Mutations in an antibody Fv against YfcL

The target is the YfcL protein from Alteromonadales: MKNTLKSIQYGMLDCIEGEEEPAYTADDVTACITLLLEFMSTMESSEQTITTSTDHVDTLIVSLNTLNEECHNDLIAADEREEIRQFIEKVLLSAQVEMTMAVWPE

The starting Fv, numbered sequentially along each chain: VH: QVQLVQSGAEVKKPGSSVKVSCKASGGTRTRYYIHWVRQAPGQGLEWIGRIDMSDGGTNYNQKFKGRATITADKSTSTAYMELSSLRSEDTAVYYCARQLIYTGSLGSYWGQGTLVTVSS VL: QIQLTQSPSSLSASVGDRVTITCSASSSEAPPYWYQQKPGKAPKAWIYYTWFLYSGVPSRFSGSGSGTDYTLTISSLQPEDFATYYCQQELDNIVTFGGGTKVEIK

Structure prediction before any mutation:
Amino acid sequence: MKNTLKSIQYGMLDCIEGEEEPAYTADDVTACITLLLEFMSTMESSEQTITTSTDHVDTLIVSLNTLNEECHNDLIAADEREEIRQFIEKVLLSAQVEMTMAVWPE
Amino acid sequence: QVQLVQSGAEVKKPGSSVKVSCKASGGTRTRYYIHWVRQAPGQGLEWIGRIDMSDGGTNYNQKFKGRATITADKSTSTAYMELSSLRSEDTAVYYCARQLIYTGSLGSYWGQGTLVTVSS
Amino acid sequence: QIQLTQSPSSLSASVGDRVTITCSASSSEAPPYWYQQKPGKAPKAWIYYTWFLYSGVPSRFSGSGSGTDYTLTISSLQPEDFATYYCQQELDNIVTFGGGTKVEIK
């Protein structure tokens, strides 16, 4: 799972490398990865139900959308959404929660 | 890009107050904290406190509670740190740093530092 | 009240050496962050959330954590790595820095 996060991080940083006026900063990338790490830590810290896992996923998605809006929706585009969705599903599988992540609109 | 520009160096007498400013400019405007951190000559980093630039909420290192006051002018994206009842041991470089709310790191953007010298 | 104890407070090493700096925390509830500082300059964000490198940080740097013991490692020390390194945690809206570790050329 850390390798998936490193891949997401490198892709986001690569998109802004060498730009004079990038749409987001390296700190925005750090914020995104931190949200994903905190989600993983929360899911690992206790036994989860479908209800608690849904709440944790919904909280994460709201936070990611808020961050992305502050980055003019350029931090998290379609490719990043798919990578993040895959990460979330890996975390749910690791926590032995039988649920499918809802479609992430926007 | 994001820049934090601090006010200039100050020389103060013991018992007086100092107010240092930190103006954030450039980049995307997000919800963020401004932290204040000082460093006495030859010493380590010491956290003073922070302010939430969106709602003015503050948190302080208990060591400075009662002497430090952190405020903000949201319209100019400027944070201020005022330290009262100055002593010689308050001689330090005072830094501001911008933290995004989603992380526990003070982040990559720091001001240039403001030297405050307290001497008689 | 978090306490962070860094060790050693200073060390001397040669170019090419493997260097390990430790940070011991009173709480494992928060991830550590690391900063590099050179004389007369503001600290630079270096490692976030225990393992992740900030943009521009060379890959010879790595971070690790176990319980309340965290490390910053430089696999092959370079001349530009001579600096003071600080660990940091944030818990309950309070920020704490370690005392710093000065890395000097031998």

All structures and changes in binding described here are computational predictions, and none has been checked by experiment.

1. What happens when heavy-chain Leu100 to Lys, Gly107 to Asp and Ser108 to Arg are combined? The modelled interaction gets much weaker, and the starting design stays. Originally, Leu100 rests against target Asp27 and Asp28, Ser108 hydrogen-bonds to Asp27, and Gly107 grazes it. The candidate cannot be placed reliably on the target, and no single mutation can be blamed.

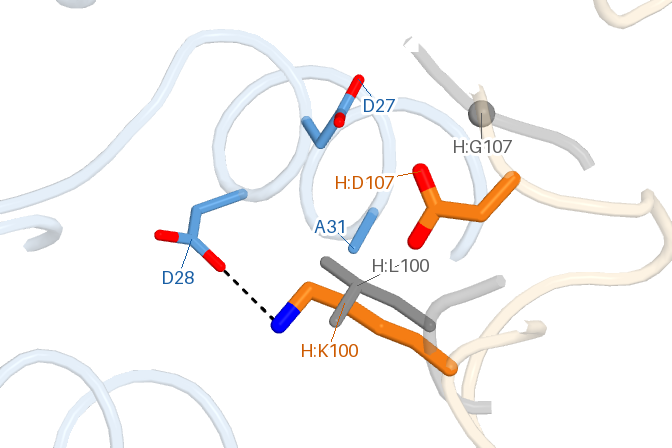
Heavy-chain Leu100 to Lys and Gly107 to Asp, old side chains gray and new orange, with target Asp27, Asp28 and Ala31 in blue. Only one of the repeated predictions is pictured each time, with dashes for its possible hydrogen bonds; the text goes by what most predictions agree on, which may be fewer bonds.

2. How does heavy-chain Arg29 to His fare? The modelled interface improves, making this the best design so far. Arginine has no stable partner, whereas histidine hydrogen-bonds to target Asp28 and lies against Glu70. Neighbouring heavy-chain Thr28 also engages target Glu70 and His72, suggesting that the compact ring helps seat CDR-H1.

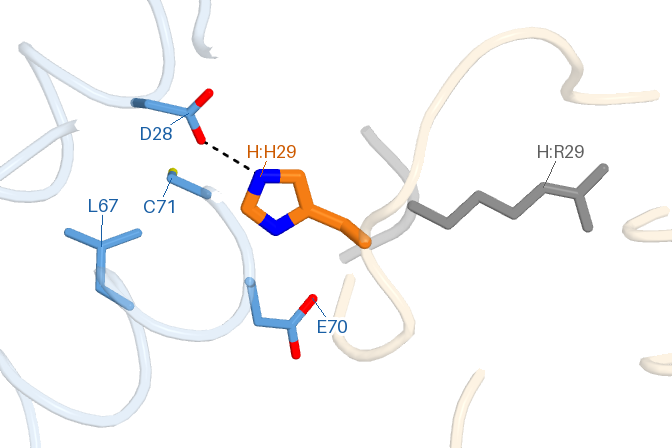
Heavy-chain Arg29 to His, with target Asp28 and Glu70.

3. What follows from heavy-chain Thr28 to Leu with light-chain Tyr49 to Ser and Ser55 to Tyr? This candidate is predicted to bind far more weakly. Leu28 loses the hydrogen bond to the target's Glu70 backbone, and Ser49 gives up most of tyrosine's packing against target Thr34, Leu37 and Glu38. Either loss could contribute, while Tyr55 still meets target Leu13.

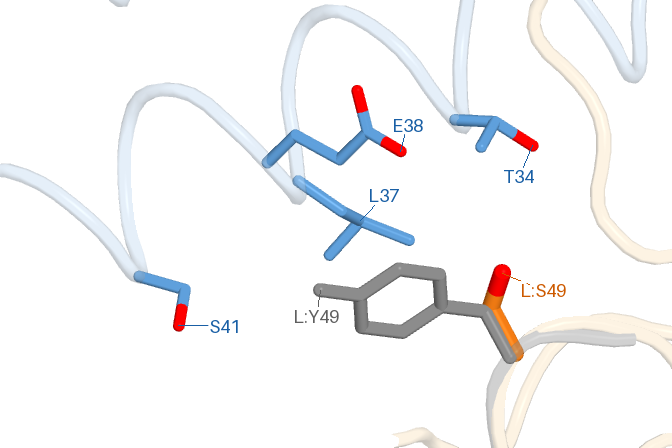
Light-chain Tyr49 to Ser, with target Thr34, Leu37 and Glu38.

4. What about heavy-chain Ser108 to Lys with light-chain Tyr33 to Leu and Tyr49 to Ala? The modelled interface deteriorates sharply. The mutations remove Ser108's hydroxyl, which bonds to target Asp27, Tyr49's packed ring, and Tyr33's ring, which only brushes target Thr34. No dependable arrangement emerges, so the new contacts are unknown.

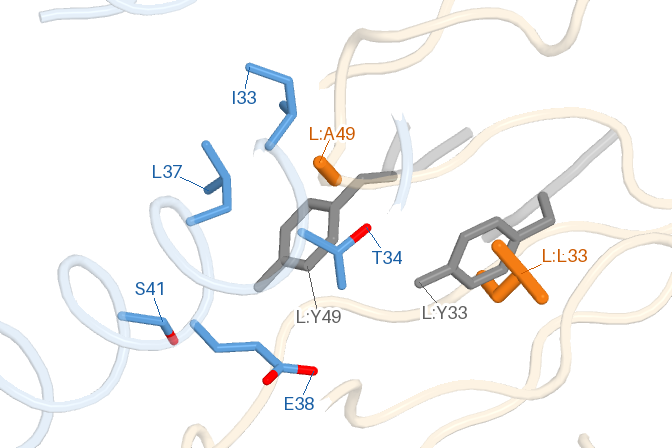
Light-chain Tyr49 to Ala and Tyr33 to Leu, with target Thr34, Leu37 and Glu38.

5. Does heavy-chain Thr103 to Lys change anything? Yes, the modelled interaction gets weaker. Threonine sits against target Thr30 and Ala31, while lysine reaches Glu38 instead, without forming a salt bridge. A short side chain probably fits better against those small residues.

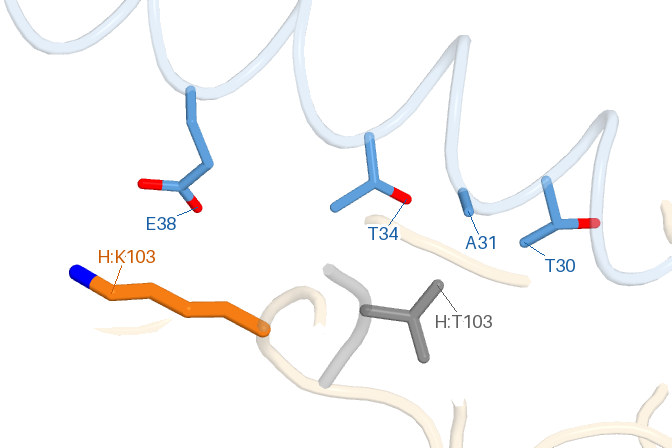
Heavy-chain Thr103 to Lys, with target Thr30, Ala31 and Glu38.

6. What does light-chain Phe52 to Tyr do? The Fv is predicted to bind more weakly. Phenylalanine contacts target Leu5, Lys6, Ile33 and Leu37; tyrosine keeps only Ile33 and Leu37, and light-chain Ser55 leaves target Leu13. The added hydroxyl seems poorly suited to this largely nonpolar patch.

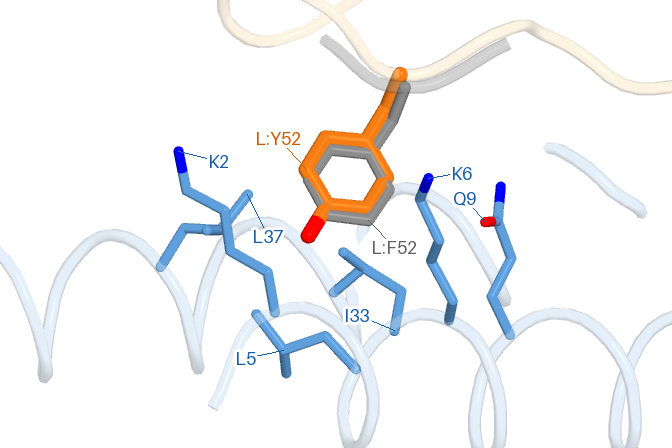
Light-chain Phe52 to Tyr, with target Leu5, Lys6, Ile33 and Leu37.

7. How does heavy-chain His29 to Lys compare with the best design so far? The modelled interface deteriorates, so histidine stays. Lysine replaces the hydrogen bond to target Asp28 with a salt bridge and also bonds to the Glu70 backbone. These apparently favourable contacts do not explain the result, though restraining a long, flexible side chain may be costly.

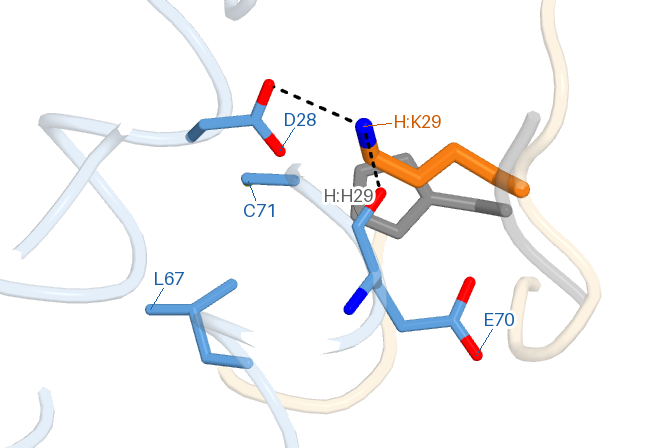
Heavy-chain His29 to Lys, with target Asp28 and Glu70.

8. What is the effect of heavy-chain Tyr102 to Met? The modelled interaction gets much weaker. Tyrosine covers target Leu35, Ser63, Thr66 and Leu67, and methionine reaches all but Ser63. So large a penalty suggests that a broad, rigid ring fills this helical surface in a way a flexible chain cannot.

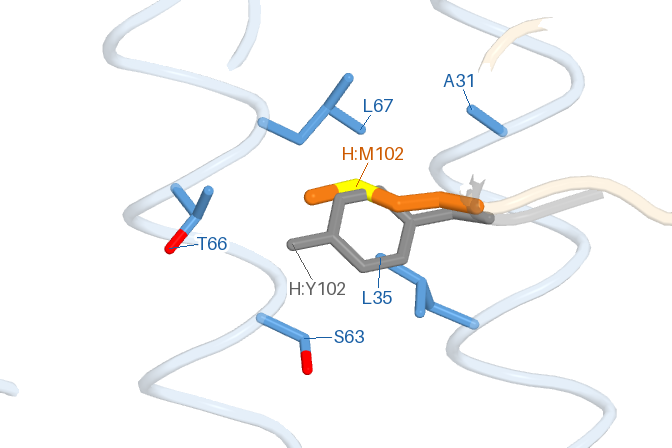
Heavy-chain Tyr102 to Met, with target Leu35, Ser63, Thr66 and Leu67.

9. Does heavy-chain Thr28 to Ser matter? Predicted binding is about the same, and threonine stays. Serine loses the hydrogen bond to the target's Glu70 backbone and most of the contact with His72, so these interactions appear to contribute little.

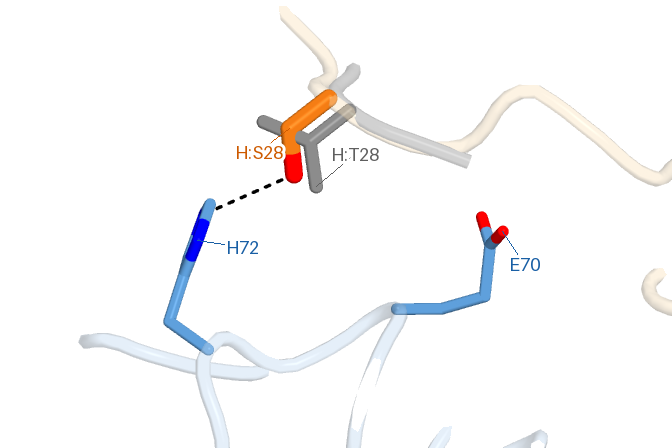
Heavy-chain Thr28 to Ser, with target Glu70 and His72.

10. What comes of light-chain Glu90 to Met? The candidate is predicted to bind more tightly and is carried forward. Neither residue contacts the target consistently, while heavy-chain Thr28 switches its hydrogen bond from target Glu70 to His72. The contacts leave the gain unexplained; removing a negative charge may help against this acidic target.

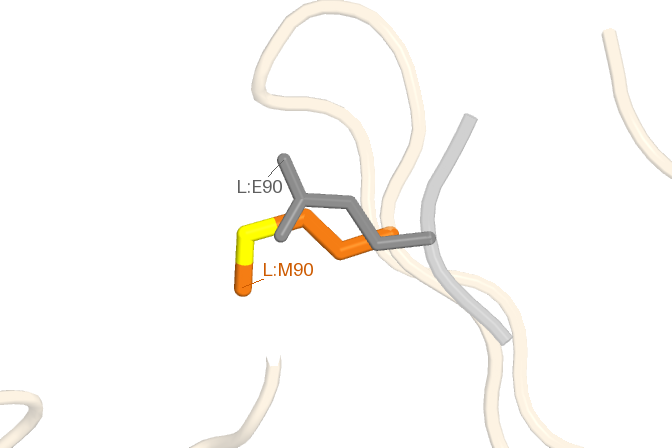
Light-chain Glu90 to Met, with no target residue close enough to show.

11. How does the framework mutation light-chain Tyr48 to Ala turn out? The modelled interface deteriorates greatly. Tyrosine hydrogen-bonds to target Gln9 and presses against Thr30 and Ile33, whereas alanine scarcely reaches Thr30. Light-chain Phe52 also loses target Leu37, so Tyr48 may both grip the target and position CDR-L2.

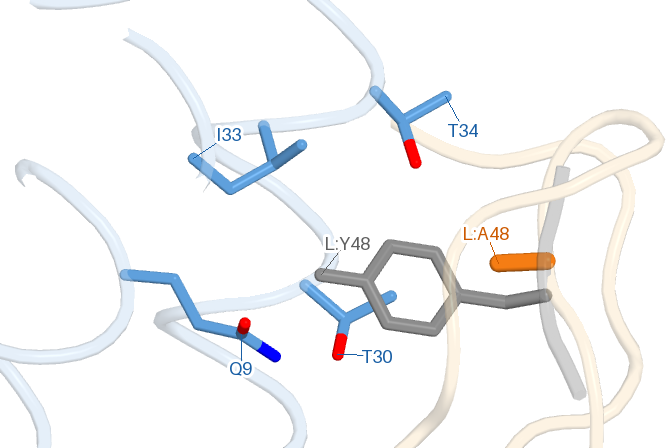
Light-chain Tyr48 to Ala, with target Gln9, Thr30 and Ile33.

12. What if heavy-chain Thr28 to Leu and Tyr102 to His accompany light-chain Tyr48 to His? Far weaker binding is predicted, with no trustworthy placement of the Fv. Leucine cannot make Thr28's hydrogen bond to target His72. The smaller, more polar histidines may poorly replace tyrosines at the target's Leu35 and Ile33 patches, but the effects cannot be separated.

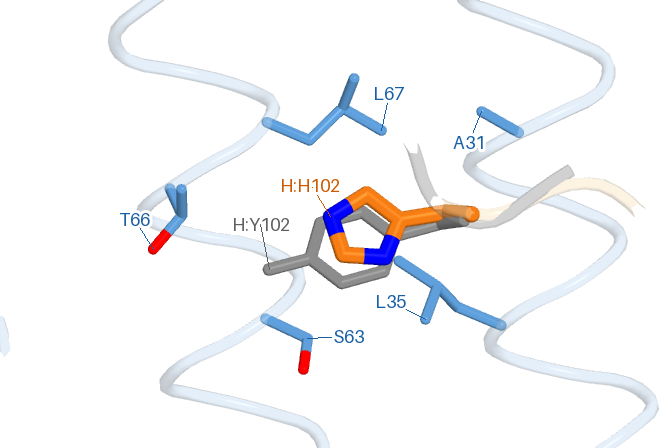
Heavy-chain Tyr102 to His, with target Leu35, Ser63, Thr66 and Leu67.

13. What do light-chain Trp51 to Glu, Leu53 to Ser and Val95 to Leu do together? The modelled interaction gets stronger, and all three are kept. Tryptophan leans on target Lys2, whereas glutamate forms salt bridges with Lys2 and Lys6. Ser53's backbone bonds to target Gln9, as Leu53's does in several poorer candidates, and position 95 still lacks a steady partner. Heavy-chain Arg98 also gains a salt bridge to target Asp27. Charge pairing is a plausible cause, although no mutation is tested alone.

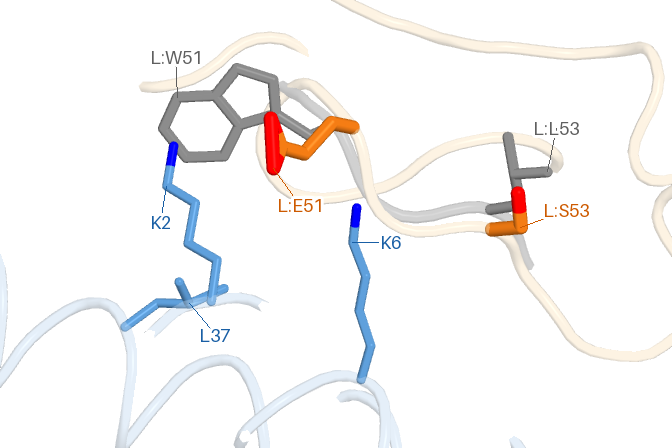
Light-chain Trp51 to Glu and Leu53 to Ser, with target Lys2 and Lys6.

14. Where does heavy-chain Thr28 to Arg lead? The modelled interaction holds roughly steady, and the mutation is not adopted. Arginine trades the bond to the target's Glu70 backbone for bonds to His72 and the Ala23 backbone, apparently an even exchange at a tolerant position.

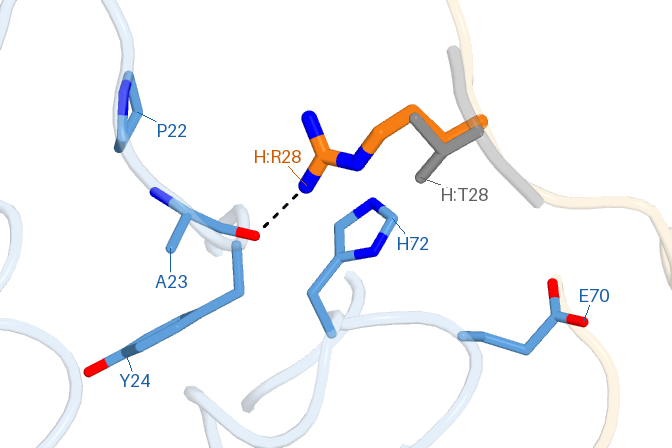
Heavy-chain Thr28 to Arg, with target Ala23, Glu70 and His72.

15. Does heavy-chain Gly107 to Asn make a difference? Predicted binding hardly moves, so glycine remains. Its glancing contact with target Asp27 disappears, as do the backbone bonds from heavy-chain Thr30 and Ser108 and the contact of heavy-chain Leu100 with target Asp28. The contacts do not reveal why these losses are tolerated.

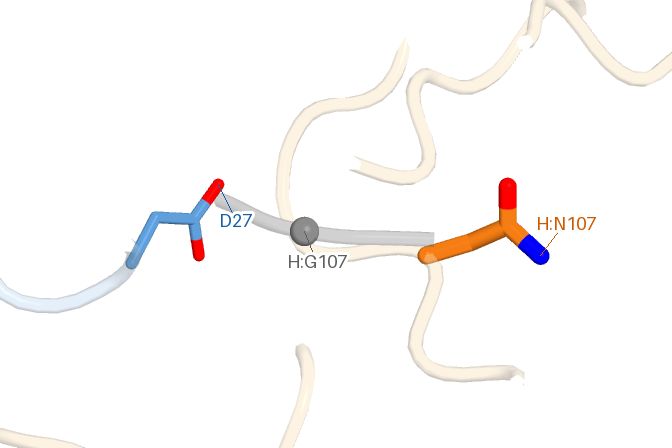
Heavy-chain Gly107 to Asn, with target Asp27.

16. How does light-chain Tyr49 to Leu perform? It is predicted to bind more weakly. Leucine keeps target Thr34 and Leu37 and adds Ile33, but loses the packing and hydrogen bond with Glu38. Light-chain Phe52 also slips off target Leu37. Nonpolar bulk alone seems not to replace tyrosine's reach and hydroxyl.

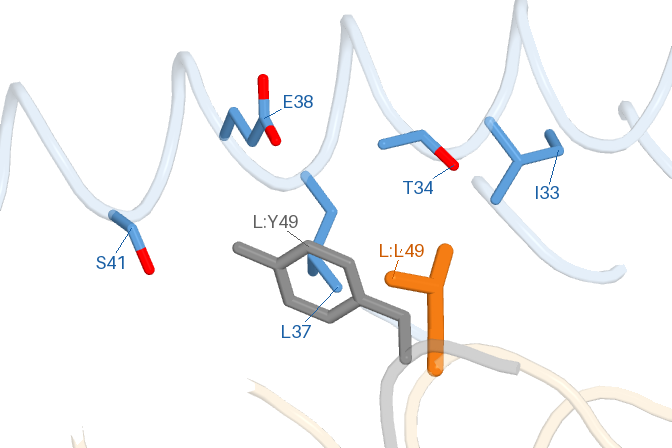
Light-chain Tyr49 to Leu, with target Ile33, Thr34, Leu37 and Glu38.

17. What results from light-chain Asn93 to Gly? The modelled interaction is essentially unchanged, and asparagine stays. Neither residue has a lasting target contact, which fits the outcome, although heavy-chain His29 gains a hydrogen bond to target Glu70.

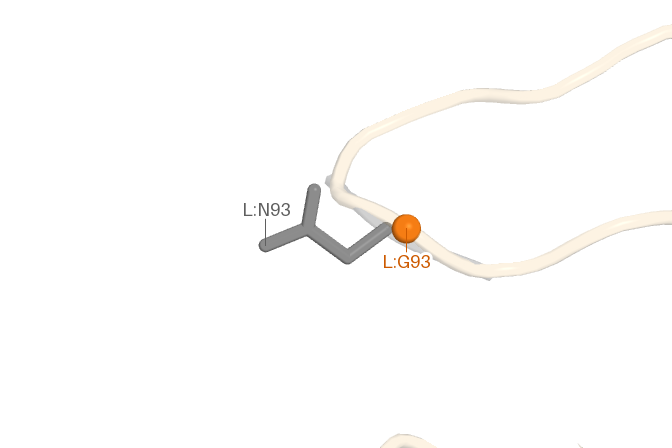
Light-chain Asn93 to Gly, with no target residue close enough to show.

18. What does heavy-chain Thr30 to Arg bring? Predicted binding is similar, so threonine is retained. Both residues bond to target Glu70 through their backbone, and arginine replaces the side-chain hydrogen bond with packing and a salt bridge. The cost of ordering arginine may offset that pairing.

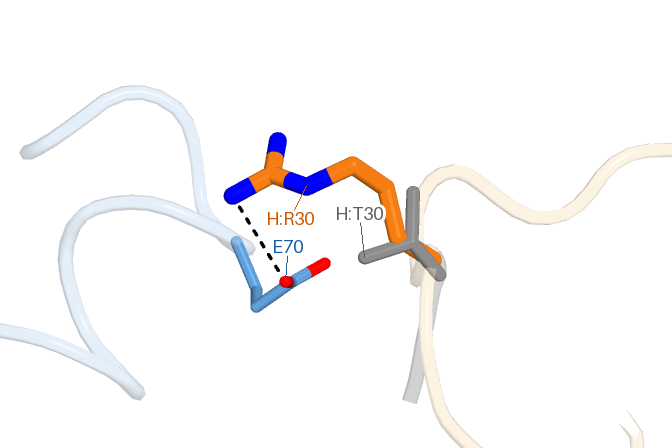
Heavy-chain Thr30 to Arg, with target Glu70.

The best design overall is candidate 13, which is predicted to bind far more tightly than the start. It carries heavy-chain Arg29 to His and light-chain Trp51 to Glu, Leu53 to Ser, Glu90 to Met and Val95 to Leu.

Its sequence: VH: QVQLVQSGAEVKKPGSSVKVSCKASGGTHTRYYIHWVRQAPGQGLEWIGRIDMSDGGTNYNQKFKGRATITADKSTSTAYMELSSLRSEDTAVYYCARQLIYTGSLGSYWGQGTLVTVSS VL: QIQLTQSPSSLSASVGDRVTITCSASSSEAPPYWYQQKPGKAPKAWIYYTEFSYSGVPSRFSGSGSGTDYTLTISSLQPEDFATYYCQQMLDNILTFGGGTKVEIK

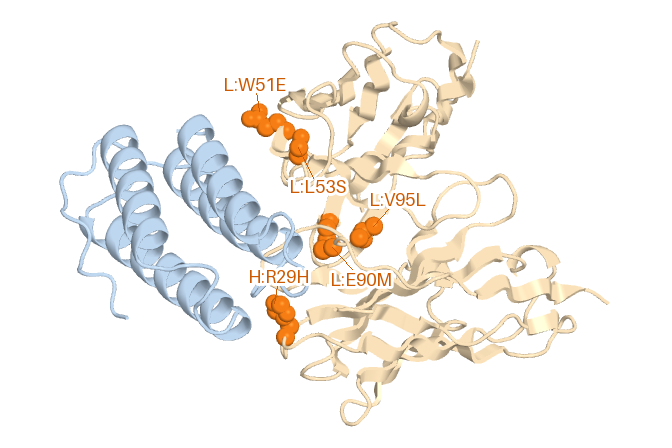
The final complex, with the target pale blue, the Fv pale orange and side chains that differ from the start as orange spheres.

Against YfcL, the predictions favour aromatic side chains on the target's helices: heavy-chain Tyr102 over target Leu35 and Leu67, light-chain Tyr48 and Tyr49 packing while bonding to target Gln9 and Glu38, and light-chain Phe52 on the nonpolar patch around target Leu5. They also favour compact heavy-chain His29 beside target Asp28 and short heavy-chain Thr103 against target Ala31. Light-chain position 90 does better with methionine than glutamate, despite lacking steady contact.

Support for acidic light-chain Glu51 facing target Lys2 and Lys6, and for heavy-chain Leu100 and Ser108 at target Asp27, comes only from combined mutations. Heavy-chain positions 28, 30 and 107 and light-chain position 93 tolerate the single mutations tried. The predictions argue against shrinking the contact tyrosines, adding a hydroxyl to light-chain Phe52, or introducing long, positive side chains merely because the target is acidic.